The binder covered a largely hydrophobic surface on a GNAT family N-acetyltransferase from Bacillaceae, where the exposed edge of a β-sheet lay between helices.

Target sequence: MFEYYVMKGLTEFMINTDGGELWIAEVDGKMVGSIAITKSNDIVAQLRWFVLDENYHSMGIGKKLMETAIDFCKKQRYKHVYLWTVSILETARYLYRKYNFTLTEEKQNYEWTGSKLVEERWDLELFDEK

The starting minibinder, 92 residues long: REIVFSERNDDGSDIEIYPADSAEDFFKVFKALIDMFIEKFFGGNEEARARFRSRARFYKAVLEPANPIRQKKKKKKKKKKKKKKGGGKKKN

Here is the predicted structure of the unmutated complex.
Amino acid sequence: MFEYYVMKGLTEFMINTDGGELWIAEVDGKMVGSIAITKSNDIVAQLRWFVLDENYHSMGIGKKLMETAIDFCKKQRYKHVYLWTVSILETARYLYRKYNFTLTEEKQNYEWTGSKLVEERWDLELFDEK
Amino acid sequence: REIVFSERNDDGSDIEIYPADSAEDFFKVFKALIDMFIEKFFGGNEEARARFRSRARFYKAVLEPANPIRQKKKKKKKKKKKKKKGGGKKKN
């Protein structure tokens, strides 16, 4: 169940935020998006919970959220960041490519919608640049 | 809370980005992810949307007991927004 996986992930992160952070974007006090980094191990992080209100795509907020997350990963000294997404999310895939993520894995999911959808794993290698 | 980005748009609106630090903030993110998933995958099917929303309310009730700092409540009203995520801001 999709909502179960989201709730479980957020609850677990709320209890232990070591090595990670969740950011909220607001416009005039209205939440319009979010992004998070969670720790997988000392050198690997996962990008999670990246959402942006469709009415706010043209304001550069998605770019700023991604930059915030990537800058955090560099400051934490992570060497690798990965994420899972669904292939029909074309706007998000554009941003992942723009920030040098590459598609590395696909798998089928029947659990969330009752019909087939394709999940994608995207990976980013980080270099220490001063 | 610490604002990590702030900008005034051409139309006078303010953009702020800040770290989530309360149960209310986490619930906002949960709701946004659920709303986005509903819109993307169930937008034309009202029965499926209703069933999905019913299950989501159950999970909200589970979140409140899990956060001991949930004691601080604040003001305002709520809103509705949608977008999907996974590890990449869509859920995993």

The binder's second strand paired with the target's sheet edge through backbone hydrogen bonds to L22, I24, E26 and D28. Its first helix lay across that sheet, and its second ran alongside the target's N-terminal helix. All structures and effects on binding were computed, not measured. Each candidate was made from the best design so far, the current lead, and compared with it.

The first candidate combined A20D, A66R and K85A. Binder A20, just past the pairing strand, had rested on target L22 and I24; binder A66 had no stable contact, and K85 grazed target F2. Predicted binding was reduced. The aspartate kept the backbone hydrogen bond but lost the packing, suggesting that a charge suited this nonpolar spot poorly.

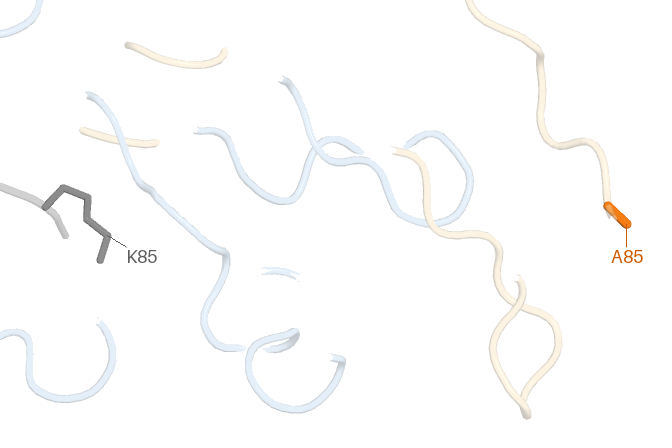
K85A, with no target residue near enough to draw; close-ups show old side chains in gray, new ones in orange and target residues in blue. Dashes in these pictures mark polar contacts in a single prediction; a bond that most other predictions lack is treated as absent in the text.

Next came I15F and E16W in the pairing strand, where the isoleucine had touched target M59 and I61 and the glutamate lay near the like-charged target E26. Predicted binding was essentially unchanged. The phenylalanine met target V27, I61 and K64. The charge repulsion disappeared, but so did binder K28's salt bridge to target E26, perhaps cancelling any benefit.

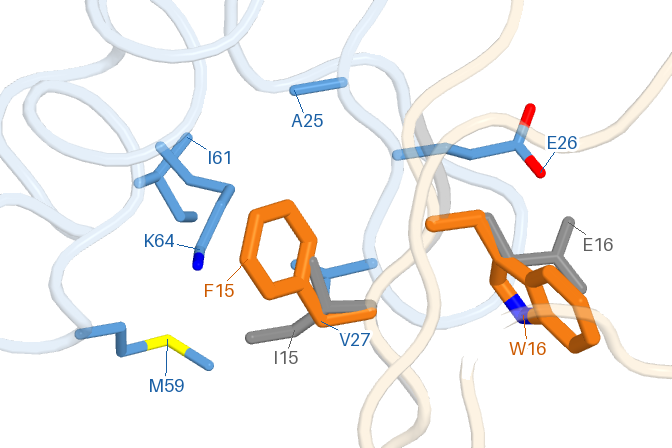
I15F and E16W beside target E26, V27, M59, I61 and K64.

V29H and G87K replaced a first-helix valine nestled among target L22, I24, M31 and S34, and a tail glycine that only brushed the target. This candidate was predicted to bind worse. The histidine retained only target M31 and the binder shifted, probably because a larger, polar ring fitted the hollow badly.

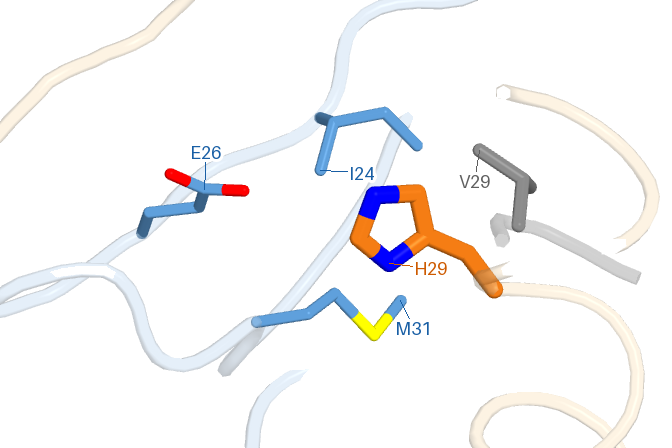
V29H with target I24, E26 and M31, the old binder overlaid on the new pose.

A20L and D25N changed two residues that both leaned on target I24. Predicted binding fell. The leucine added target M14, but the asparagine nearly let go of target I24, and binder K28 lost its salt bridge. As with aspartate, a side chain larger than alanine at position 20 may have nudged the binder aside.

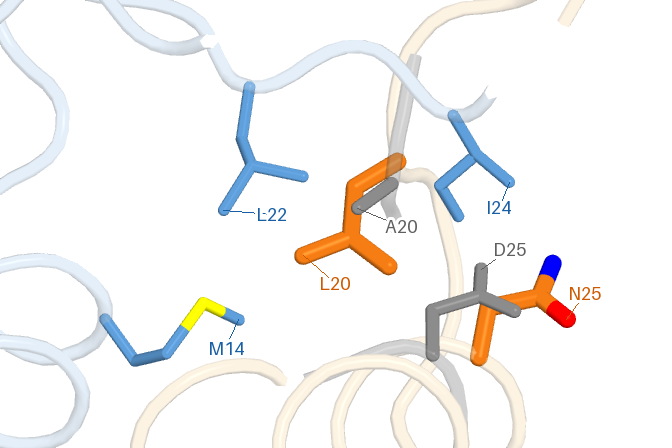
A20L and D25N near target M14, L22 and I24.

D14L was paired with F41I. The strand aspartate had hydrogen-bonded to target D28 despite their like charges, and the first-helix phenylalanine had covered target V86, I88, T113 and L117. Predicted binding improved, and this became the current lead. The leucine preserved the hydrogen bonds, while the isoleucine held target I88 and L117. Relief of charge repulsion was a plausible cause, though neither mutation was tested alone.

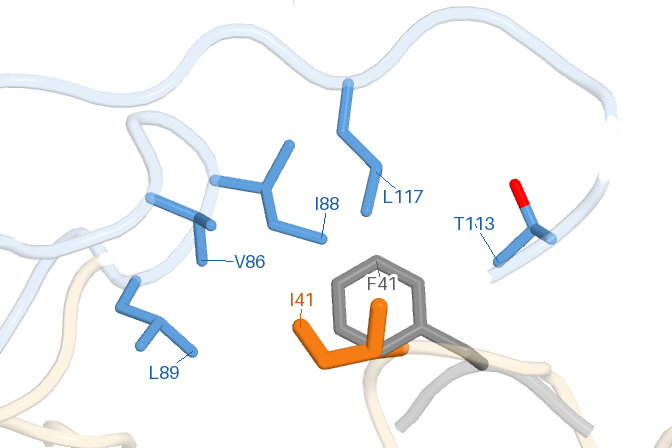
F41I among target V86, I88, L89, T113 and L117.

K81V altered a second-helix residue with no lasting contact, and N92Q a terminal residue that skimmed target H57 and T91. Predicted binding stayed about level, so neither was kept. Neither new side chain engaged the target, which probably explained the indifference.

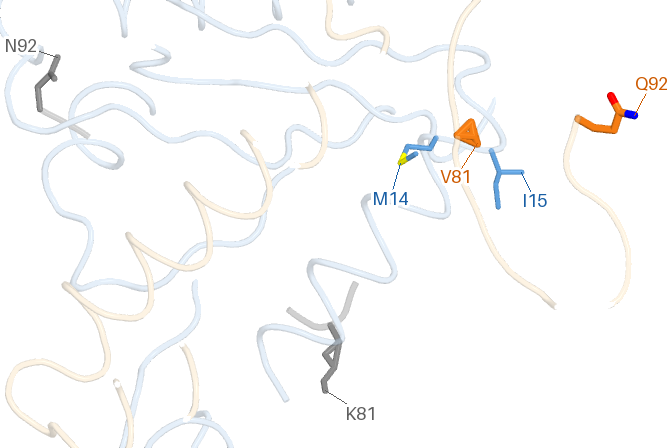
N92Q and K81V with target M14 and I15, the old binder overlaid on the new pose.

N9K, R49A and P65A followed. The first-strand asparagine had lightly touched target M59; the other two, in the second helix, had no steady partners. The candidate was predicted to bind better, and all three mutations were carried forward. Their own contacts were unchanged, but binder Y59 gained a hydrogen bond to target E3, and binder L63 and A66 reached target M14 and I15, respectively. Removing a helix-disrupting proline may have let the helix settle, although its contribution was not isolated.

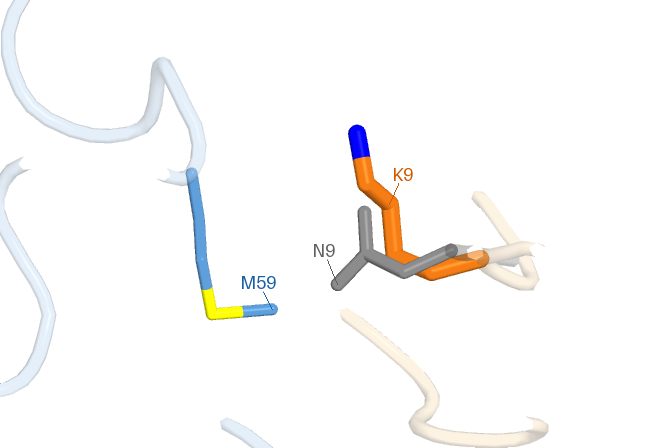
N9K next to target M59.

E16L and F52K replaced the glutamate beside target E26 and a second-helix phenylalanine lying against target E3. Predicted binding was reduced. The leucine maintained strand pairing, but the lysine found no partner, and target E26 lost its salt bridges to binder R1 and K28. These losses seemingly outweighed any relief from repulsion.

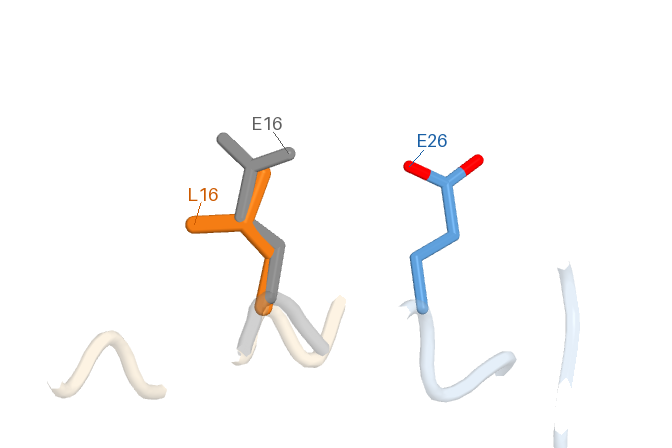
E16L opposite target E26.

Another candidate carried I17E, Y18V and F26W. On the strand, the isoleucine had contacted target W23, A25, K64 and L65, while the tyrosine lay on target I24 and hydrogen-bonded to target E26. The first-helix phenylalanine had touched target F13, M14 and L22. The design was predicted to bind far worse. The glutamate hydrogen-bonded to target T68 but left W23, the valine lost target E26, and the tryptophan kept only target M14. Thinner hydrophobic packing at several sites was the likely cost.

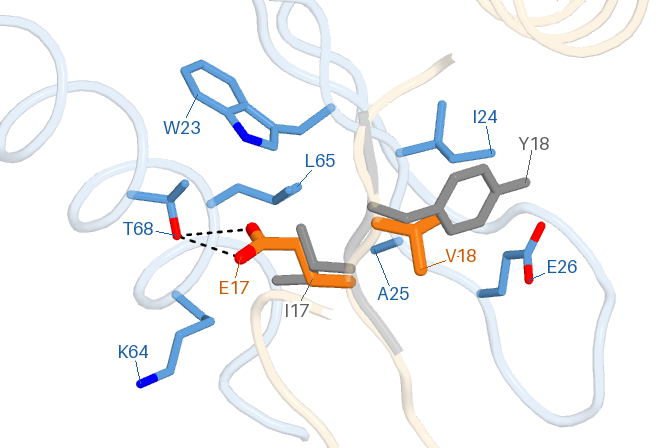
I17E and Y18V with target W23, I24, E26, L65 and T68.

In the first helix, M36F changed a residue touching target V51, and F37Y one touching target F2 and W112. Predicted binding was about the same, and the current lead stood. The new phenylalanine added target L89 while the tyrosine lost target W112, possibly an even trade.

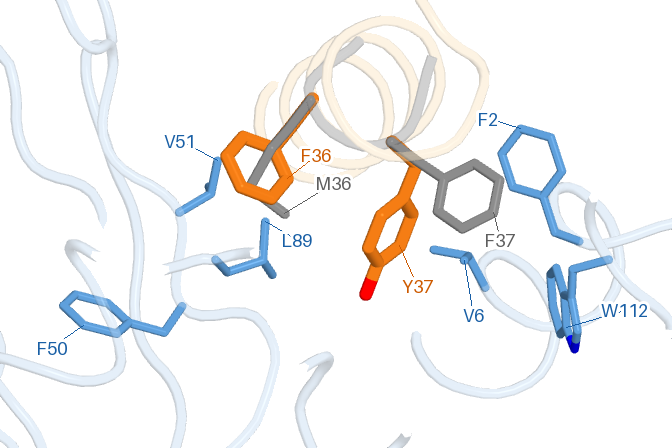
M36F and F37Y amid target F2, V51, L89 and W112.

L63M and R70K lay in the second helix. The leucine had sat against target M7 and M14, and the arginine had both packed against that M14 and hydrogen-bonded to its backbone. Predicted binding declined. The methionine touched target M7 and L10, the lysine made no stable contact, and neighbouring contacts fell away. Even these conservative mutations appeared to loosen the helix's hold.

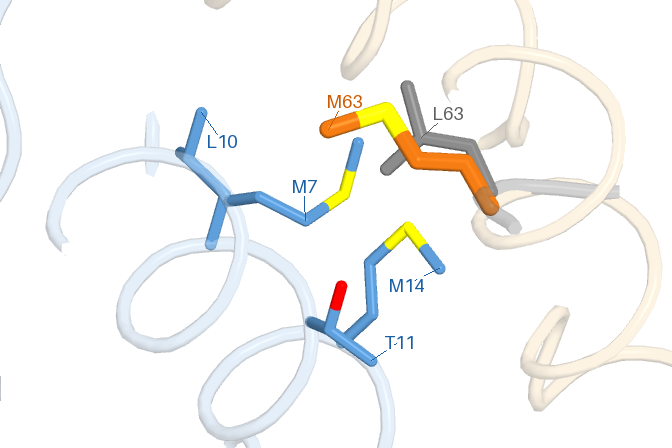
L63M facing target M7, L10, T11 and M14.

F5Y and K73R changed a first-strand ring resting on target K64 and a second-helix lysine hydrogen-bonded to the backbone of target I15. Predicted binding was effectively unchanged, and the pair was set aside. Both contacts survived and the arginine added a hydrogen bond to target N16, perhaps worth little in competition with water.

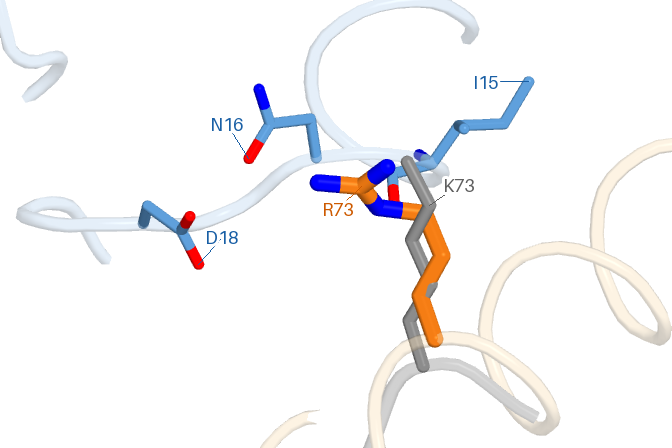
K73R alongside target I15, N16 and D18.

V29Q and L63V returned to the valine enclosed by target L22, I24, M31 and S34 and the leucine on target M7 and M14. Predicted binding was greatly reduced. The glutamine held only target M31, the new valine lost touch with the target, and the binder adopted a different pose. Weakening a hydrophobic anchor on each helix may have unseated it.

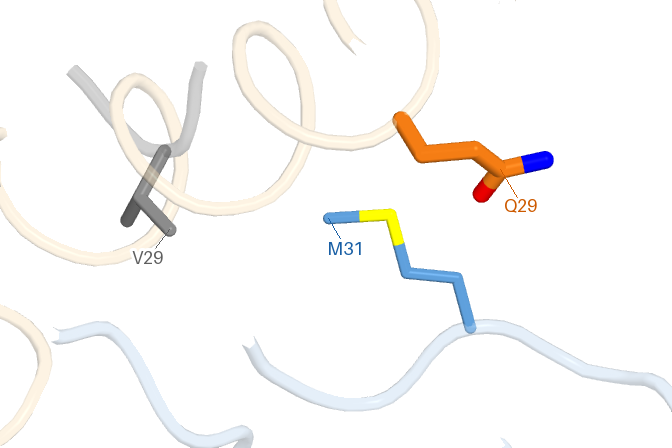
V29Q near target M31, the old binder overlaid on the new pose.

F26V and V29S shrank two first-helix residues, one bridging target F13, M14 and L22, the other seated on the target's sheet. The candidate was predicted to bind worse. The new valine reached only target L10 and M14. The serine hydrogen-bonded to target S34 but gave up I24 and M31, suggesting that a polar bond could not repay the lost packing.

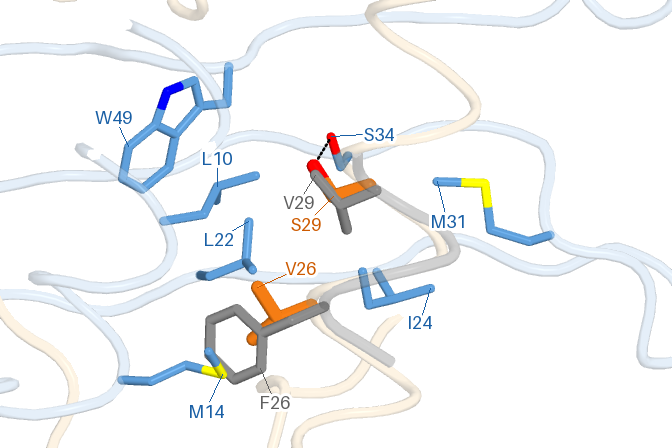
V29S and F26V with target L10, M14, L22, I24, M31 and S34.

F5Y then appeared with N67Y. The phenylalanine had lain on target K64, while the second-helix asparagine had only grazed target M14. Predicted binding was improved, giving a new current lead. Binder Y5 stayed on target K64, binder Y67 packed against target M14, and binder R70 gained a hydrogen bond to target T17. The new ring may have covered M14 better than binder L63 and A66, which released it, though N67Y was never tried alone.

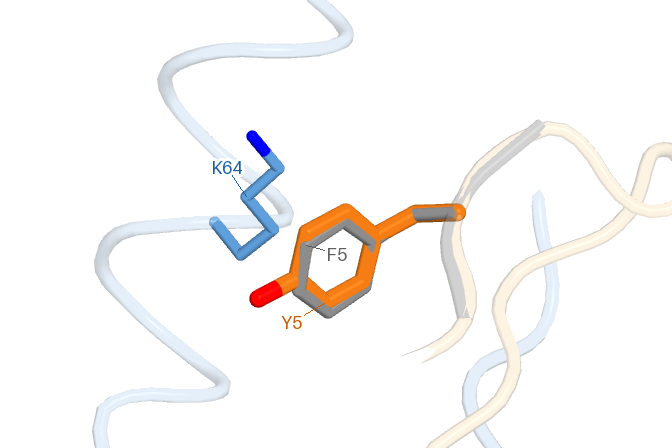
F5Y against target K64.

P19I and F26W replaced a strand proline lying on target E21 and W23 and the phenylalanine now surrounded by target L10, F13, M14 and L22. Predicted binding dropped. The isoleucine lost target W23. The tryptophan kept the old partners and added target T17, but binder R70 lost its hydrogen bond there. Either lost strand packing or the bulkier ring could have been responsible.

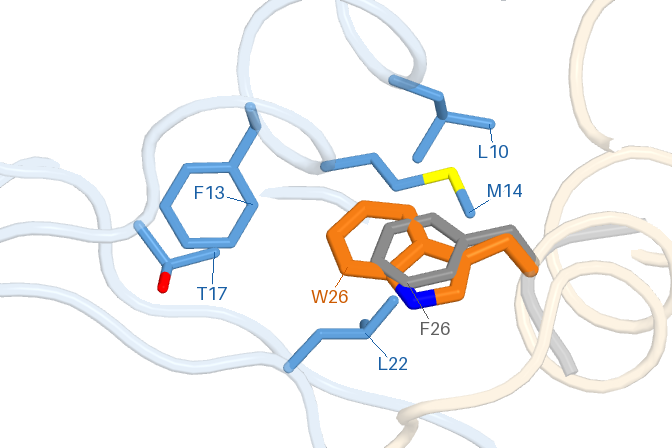
F26W among target L10, F13, M14, T17 and L22.

Y5F, D21E and L63D altered the ring on target K64, a loop aspartate brushing target M14, and the leucine on target M7. This candidate was predicted to bind far worse. The phenylalanine kept its partner, but neither new acidic residue held a contact, and the first helix lost packing as the binder shifted. A charge in place of the leucine's nonpolar contact was a likely contributor.

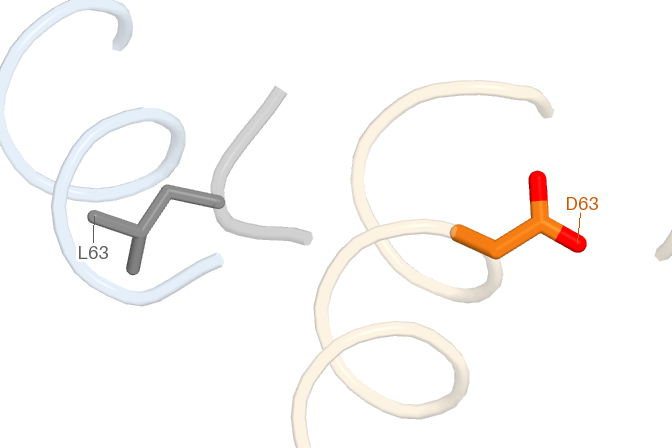
L63D, the old binder overlaid on the new pose, with no target residue near enough to draw.

The best design overall carried F5Y, N9K, D14L, F41I, R49A, P65A and N67Y, and was predicted to bind far better than the start, with a confidently modelled interface.

Its sequence: REIVYSERKDDGSLIEIYPADSAEDFFKVFKALIDMFIEKIFGGNEEAAARFRSRARFYKAVLEAAYPIRQKKKKKKKKKKKKKKGGGKKKN

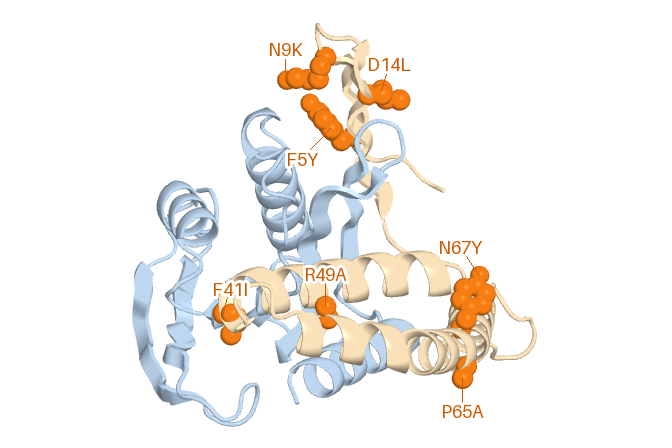
The final complex, with the target in pale blue, the binder in pale orange and mutated side chains as orange spheres.

The predictions favored a strand paired along target L22 to D28, with binder I17 and P19 covering target W23, binder Y18 reaching target I24 and E26, and a small alanine at position 20. In the first helix, they favored phenylalanine at 26 over a larger or smaller residue, a compact nonpolar valine at 29, and a K28 salt bridge to target E26. In the second, they favored leucine at 63 against target M7, with tyrosine at 67 and arginine at 70 around target M14. Removing the acid at binder position 14 and the proline at 65 also accompanied predicted gains.

Because the mutations came in groups, these preferences remained inferences. The predictions weighed most against designs with acids at binder positions 17 or 63 or a polar residue at 29, and added hydrogen bonds did not rescue candidates that had given up hydrophobic packing.